The surface this nanobody covers belongs to a GNAT family N-acetyltransferase from Acetobacterium. It is made largely of helices, with the chain's N-terminal stretch and some strand and loop residues alongside, and it mixes nonpolar side chains with charged ones.

The target's sequence is: MGDIMETIHEGKNKFYIGADEDDPIAQVNFSLENENKIVIEHVYVSRELREQGIGKILVEKMVDYAREEHKKITSRCSYADEILTKNKEYADIYEQQ

The starting nanobody is: QVQLVESGGGLVQAGGSLRLSCAASGRTRSIKAVGWFRQAPGKEREIVGAIITVIDKPYYADSVRGRVTISRDYAQNTVYLQMNSLKPEDTAVYYCAAETYYVLFGIPPEGVYNYWGQGTQVTVSS

The two are predicted to dock like this:
Amino acid sequence: MGDIMETIHEGKNKFYIGADEDDPIAQVNFSLENENKIVIEHVYVSRELREQGIGKILVEKMVDYAREEHKKITSRCSYADEILTKNKEYADIYEQQ
Amino acid sequence: QVQLVESGGGLVQAGGSLRLSCAASGRTRSIKAVGWFRQAPGKEREIVGAIITVIDKPYYADSVRGRVTISRDYAQNTVYLQMNSLKPEDTAVYYCAAETYYVLFGIPPEGVYNYWGQGTQVTVSS
């Protein structure tokens, strides 16, 4: 994992890192609340990968996806809420609560 | 579109230091990583290091580890390469490059960078 580059893959209602969608080393799951709003449901990062910022990377991927889809983003995941709240660059797209 | 402009190159004596700047303009929010590369005459271009913007975390090539630092100034959309204990073999044209498609960690490979600066010459004399 150190210097090896990993890419984010698109799965069913999620983005994940790892060779297998069903056994990811990290992922972010989402749903559509309505046609204009994406909800981050959960962020998972394997214990071996924690403290490397991978969760922030996955939340940023969700923001990029929401911008491409012309939608707002909210969250039912406290981890994602904390990231979205702290980064003012997301203020235009993040709908808290 | 992203534009990158390097500055800060010049002539320096061995053992000295230089700070290079990479000023970004345009759609800077799209930048996922900024890499620093160098190319000595007759050599292939090589990575020096990169910074992953979302986590504000730099990564360095083994050949320069311990002698360089990459940092960012968010307000100025500028990435810096601080080089210390310079040696004649550090003589090269230094380039910054930006990657805007993939959210990654580690040092992104040269082929994924889609915007490049013009380069700035660093010459280290003995």

Residues are numbered sequentially along each chain, without an antibody numbering scheme. All structures and outcomes here are computed rather than measured, reflecting how a structure prediction model judges each variant's interface. Every variant is built on the current lead and compared with it. At first that is the starting design, which the model cannot place on the target with any certainty.

The first variant changes Val54 to Thr in CDR2 and Leu104 to Met in CDR3, and it ranks worse. One substitution adds a hydroxyl, and the other swaps a branched side chain for a more flexible one. With no dependable binding position before or after, there are no contacts to explain the drop.

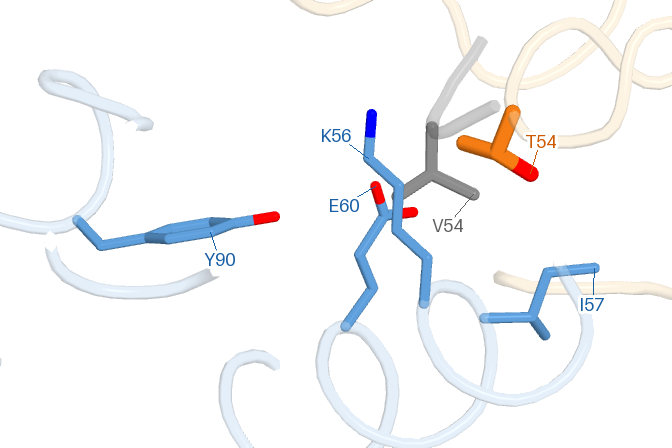
Val54 to Thr, with the old side chain in gray, the new one in orange, and the target's Lys56, Ile57, Glu60 and Tyr90 in blue. Here and below, any dashes link polar atoms that lie close in one sampled model; the text counts only contacts that most of the models share.

Arg29 to Leu in CDR1, paired with Pro109 to Asp in CDR3, is also expected to hurt. The pair removes a positive charge, adds a negative one and gives up a rigid proline. The nanobody's placement remains uncertain, and neither substitution can be singled out.

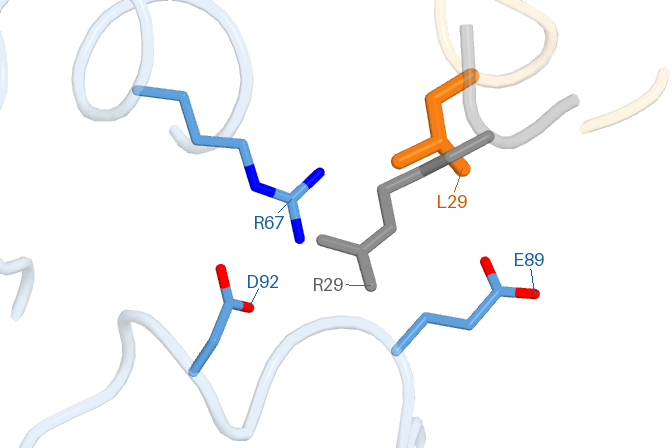
Arg29 to Leu, shown with the target's Arg67, Glu89 and Asp92.

Changing Pro58 to Thr in CDR2 and Glu99 to Ile in CDR3 gives a variant that ranks far better and becomes the current lead. The nanobody now has a defined position on the target, yet neither new residue makes a lasting contact there. The effect may be indirect, perhaps through the shape of the loops, and it could come from either substitution or both.

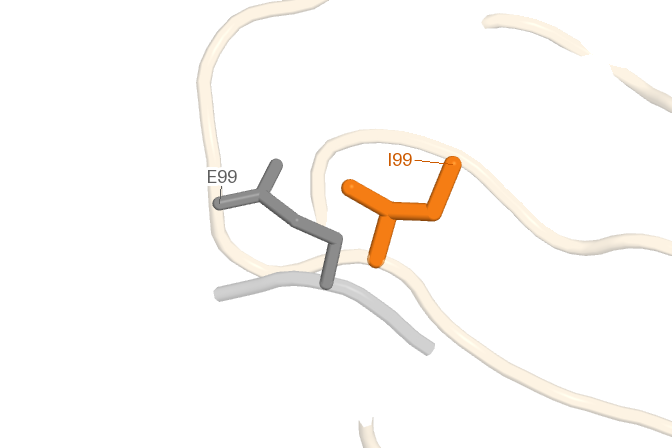
Glu99 to Ile, with no target residue near enough to be drawn.

Thr53 to Leu, in CDR2, is expected to help and is carried forward. Neither side chain stays in touch with the target, so contacts do not account for the gain. The larger, nonpolar leucine might support the loop from within the nanobody.

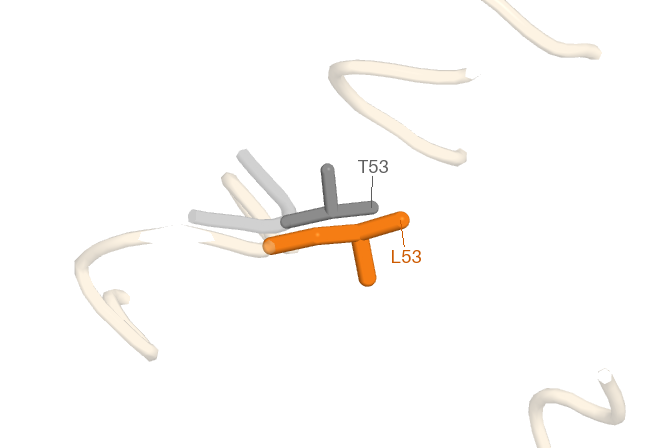
Thr53 to Leu, with no target residue close enough to appear.

Next door, Ile52 to Gln leaves the ranking about the same, and the lead is unchanged. The isoleucine has no consistent contact, while the glutamine just grazes the target's Ile57. Elsewhere, the nanobody's Lys32 and Tyr102 stop packing against the target's Glu60, a rearrangement with no clear net effect.

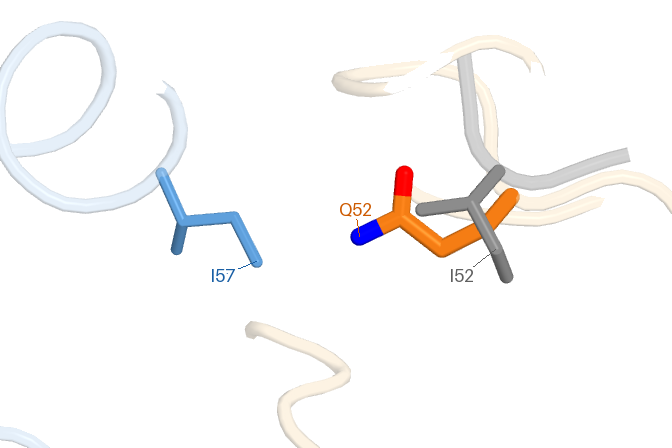
Ile52 to Gln, shown with the target's Ile57.

Two CDR3 substitutions, Leu104 to Ile and Val112 to Tyr, together make little predicted difference and are not kept. Leu104 lies against the target's Glu6 and a nonpolar cluster of Ile8, Ile17, Ile54 and Ile57, and it forms a backbone-to-backbone hydrogen bond with the target's Ile4. Isoleucine preserves all of this except the Ile57 contact. At position 112, valine rests on the target's Met5, and tyrosine reaches Ile4 as well. Similar greasy chemistry at 104 seems acceptable, although the two changes could be offsetting each other.

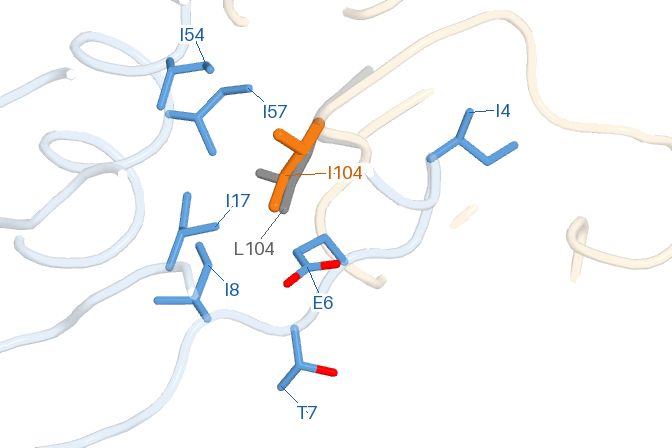
Leu104 to Ile, among the target's Ile4, Glu6, Thr7, Ile8, Ile17, Ile54 and Ile57.

With Lys32 to His in CDR1, the design ranks far worse. The lysine lies along the target's Glu60 and forms salt bridges with both Glu60 and Asp64, which sit a helical turn apart. With histidine, the model no longer settles on a binding position. Histidine is shorter and mostly uncharged at neutral pH, so this acidic spot probably needs lysine's reach and charge.

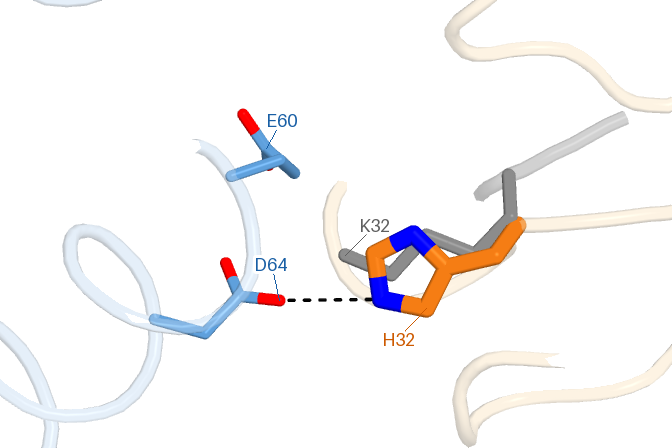
Lys32 to His, beside the target's Glu60 and Asp64.

Reversing a CDR1 charge, Arg29 to Glu, is expected to hurt. The arginine makes a salt bridge with the target's Asp92 and packs against its Arg67, despite their like charges. Glutamate might seem a natural partner for Arg67, but it loses both contacts and only brushes the target's Asp64. The existing salt bridge and packing appear to be worth more than relief from the repulsion.

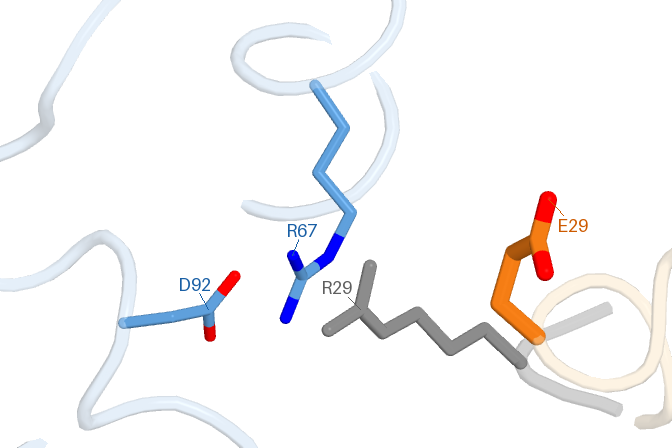
Arg29 to Glu, shown with the target's Arg67 and Asp92.

Trimming Val103 to Ala in CDR3 makes the design rank far worse. Valine has only glancing contact with the target's Ile4 and Ile57, and alanine has equally faint contact with Met5 and Glu6 instead. More tellingly, the neighboring Leu104 loses its packing on the target's Ile8. Val103 may matter chiefly because it holds the loop so that Leu104 sits properly.

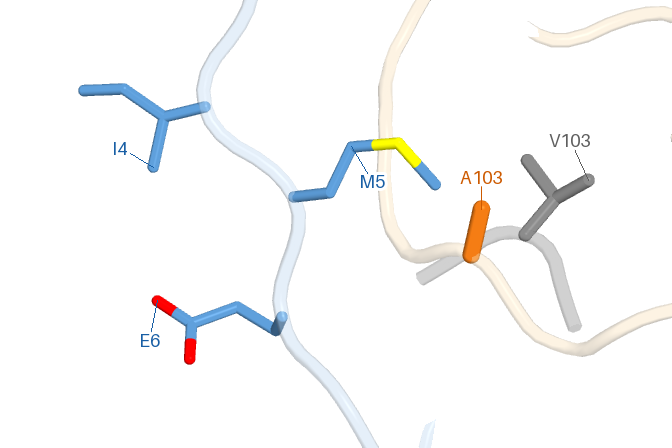
Val103 to Ala, near the target's Ile4, Met5 and Glu6.

Val54 to Ile in CDR2 together with Tyr102 to Arg in CDR3 is expected to hurt a great deal. In the lead, Val54 sits against the target's Ile57 and Glu60. Tyr102 spreads over the target's Ile8, Ile57, Glu60 and Lys61 and hydrogen bonds to Asp64, suiting a surface that is part greasy and part polar. The variant has no reliable placement. Losing the aromatic ring is a plausible cause, but crowding from the larger residue at 54 cannot be excluded.

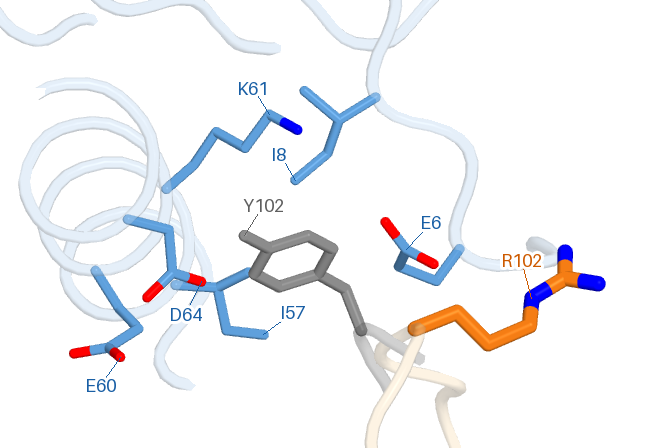
Tyr102 to Arg, with the target's Glu6, Ile8, Ile57, Glu60, Lys61 and Asp64.

Ile107 to Leu, also in CDR3, ranks worse. The isoleucine's light touch on the target's Ile4 disappears, and Leu104 again comes away from the target's Ile8. Since the two side chains are isomers, the position of the branch may be what helps set the loop's shape.

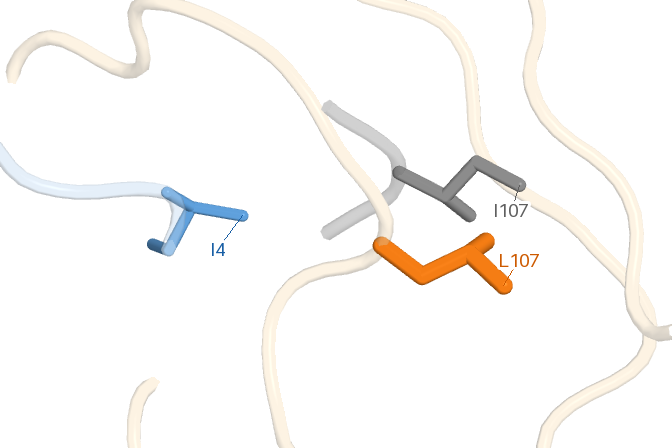
Ile107 to Leu, next to the target's Ile4.

A large drop in ranking follows Leu104 to Pro. The leucine's packing in the target's isoleucine cluster and its backbone bond to Ile4 give way to a complex the model cannot resolve. Proline reaches less far, constrains the backbone and has no amide hydrogen to donate, any of which could contribute.

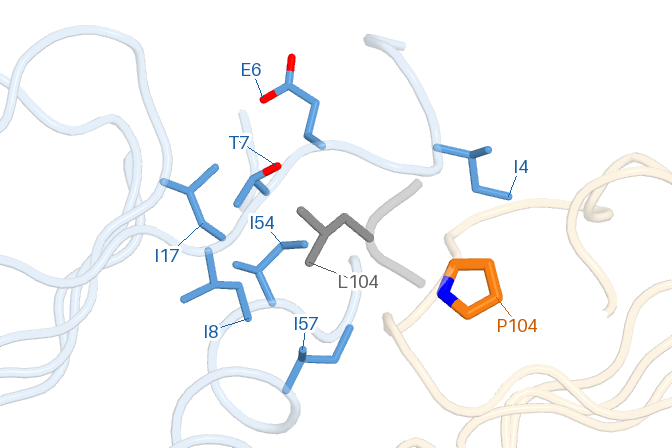
Leu104 to Pro, overlaid on the lead's pose, with the target's Ile4, Glu6, Thr7, Ile8, Ile17, Ile54 and Ile57.

Leu104 to Gly likewise ranks far worse, and no clear binding position emerges. Glycine can still make backbone hydrogen bonds, but it has no side chain to fill the space among the target's isoleucines, and it loosens the loop. The backbone alone does not appear to be enough.

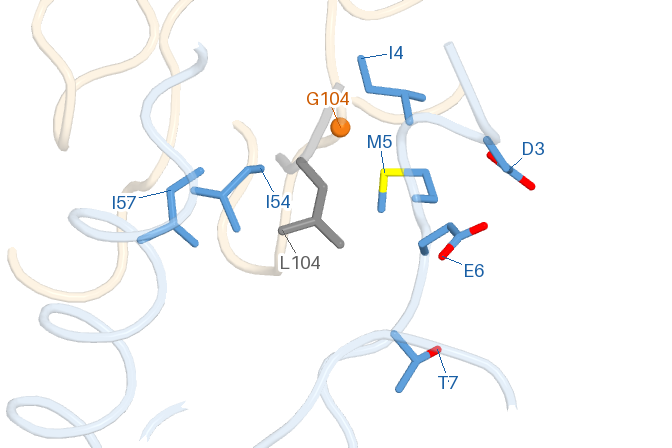
Leu104 to Gly, overlaid on the lead's pose, with the target's Asp3, Ile4, Met5, Glu6, Thr7, Ile54 and Ile57.

Changing Leu104 to Lys is expected to hurt badly too, with the placement again uncertain. Lysine has ample length, and the target's Glu6 is nearby, but most of what leucine touches is hydrocarbon. Burying a charge there is probably too costly.

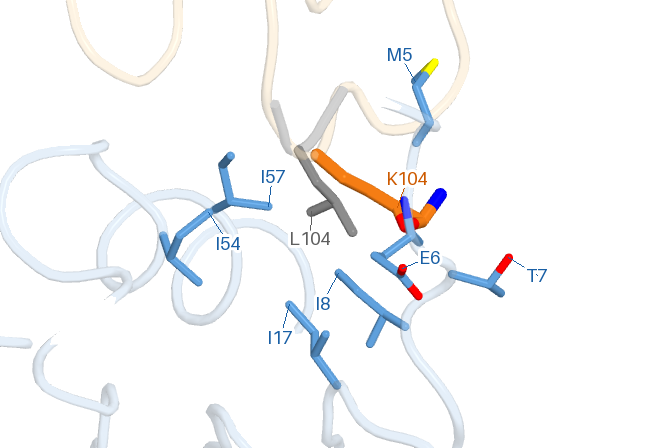
Leu104 to Lys, among the target's Met5, Glu6, Thr7, Ile8, Ile17, Ile54 and Ile57.

Further along CDR3, Pro108 to Ser ranks far worse. Proline only skims the target's Ile4, and serine makes no stable contact. So small a loss hardly explains so large an effect, which suggests that the proline's rigidity helps organize the loop.

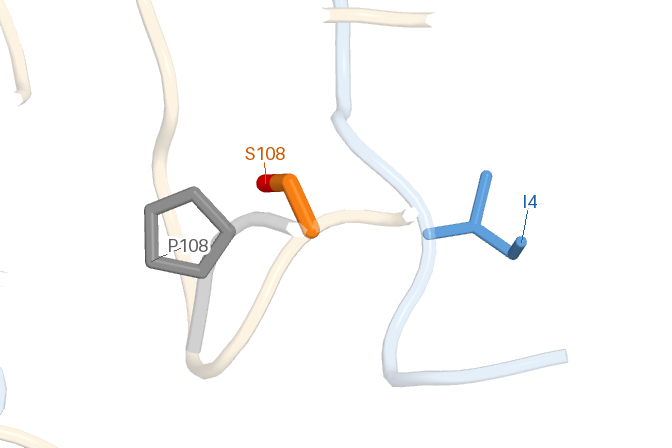
Pro108 to Ser, shown with the target's Ile4.

Val112 to Pro ranks better, and this variant takes over as the current lead. Valine's packing on the target's Met5 is lost, and proline makes no persistent contact in its place. Tyrosine's extra contact here brought no visible gain in the earlier pair, so the benefit may lie in stiffening CDR3. In the new lead, Leu104 also packs against the target's Thr7, and its backbone bond to Ile4 is no longer seen.

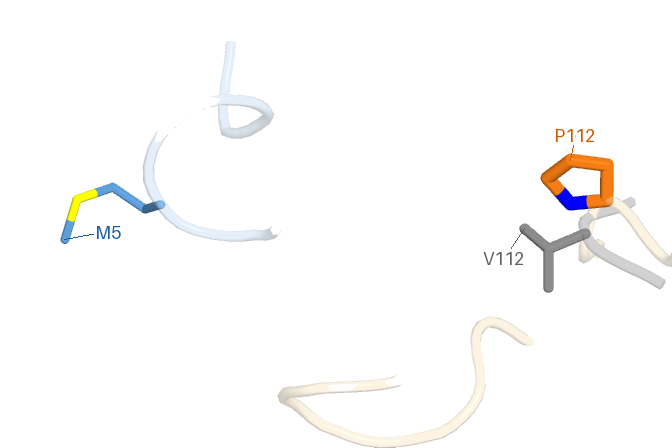
Val112 to Pro, beside the target's Met5.

Leu104 to Ile, now alone and on this new lead, ranks about the same, so leucine stays. Isoleucine keeps the contacts with the target's Glu6, Thr7, Ile17 and Ile54 while giving up Ile8 and Ile57. The site seems to accept either branched, nonpolar side chain without requiring every individual contact.

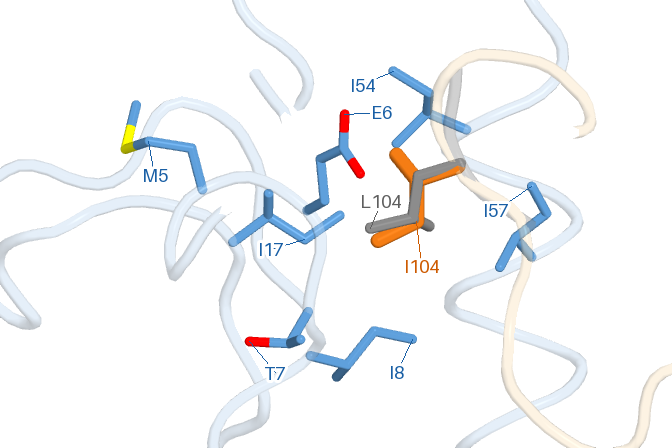
Leu104 to Ile, with the target's Met5, Glu6, Thr7, Ile8, Ile17, Ile54 and Ile57.

Combining Ile55 to Asn in CDR2 with Leu104 to Tyr gives a variant that ranks far worse. In the lead, Ile55 rests on the target's Gly53 and Lys56, and Leu104 fills the isoleucine cluster. After the change, the model finds no convincing placement. Asparagine may be too polar for the first spot and tyrosine too bulky for the second, but their effects cannot be separated.

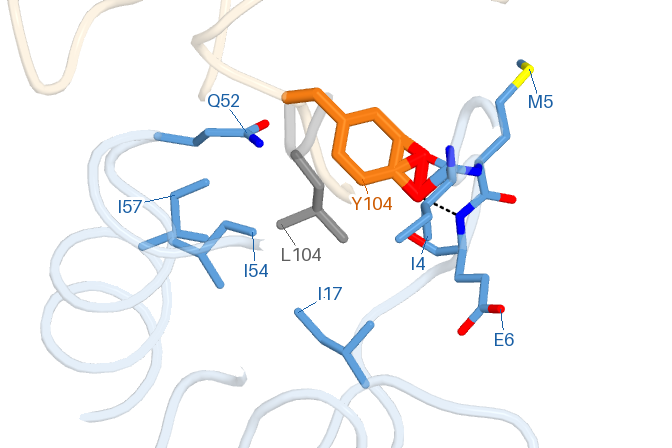
Leu104 to Tyr, with the target's Ile4, Met5, Glu6, Ile17, Gln52, Ile54 and Ile57.

The best design overall carries Thr53 to Leu, Pro58 to Thr, Glu99 to Ile and Val112 to Pro. It ranks far better than the start, and its interface is predicted with confidence.

Its sequence is: QVQLVESGGGLVQAGGSLRLSCAASGRTRSIKAVGWFRQAPGKEREIVGAIILVIDKTYYADSVRGRVTISRDYAQNTVYLQMNSLKPEDTAVYYCAAITYYVLFGIPPEGPYNYWGQGTQVTVSS

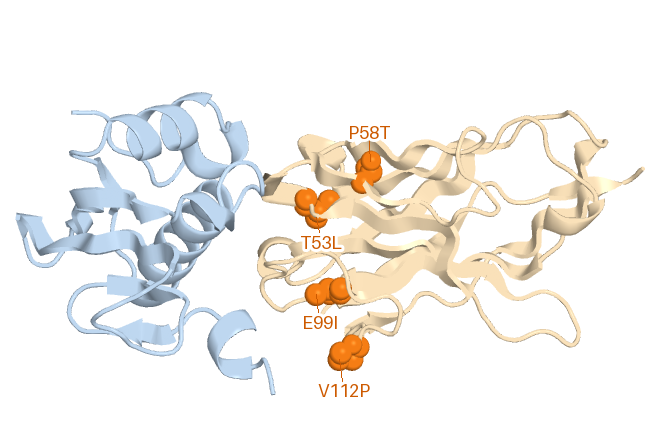
The final complex, with the target in pale blue, the nanobody in pale orange and the side chains that differ from the start as orange spheres.

Against this target, the predictions favor a nonpolar anchor with charged partners beside it. The anchor is nanobody position 104, where leucine or isoleucine fits into the target's isoleucine cluster and where proline, glycine and lysine are best avoided. Along the target's helix, the predictions favor Lys32 facing Glu60 and Asp64, while further out Arg29 pairs with the target's Asp92 and does better than glutamate.

The nanobody's aromatic Tyr102 and nonpolar Val54 and Ile55 complete the packing on and around that helix, though they were only changed in pairs. Its Phe105 lies against the target's Glu6, Leu49 and Ile54, and its framework residues Arg72 and Tyr74 meet the target's Glu89 through a salt bridge and packing, respectively. Those three were never varied, so their importance is untested.

The predictions also favor care with residues that hardly meet the target. Val103, Ile107 and Pro108 in CDR3 are best left in place, and none of the retained substitutions makes a steady contact of its own. The likeliest reading is that a binder for this surface needs well-supported loops that hold its greasy and charged side chains in position.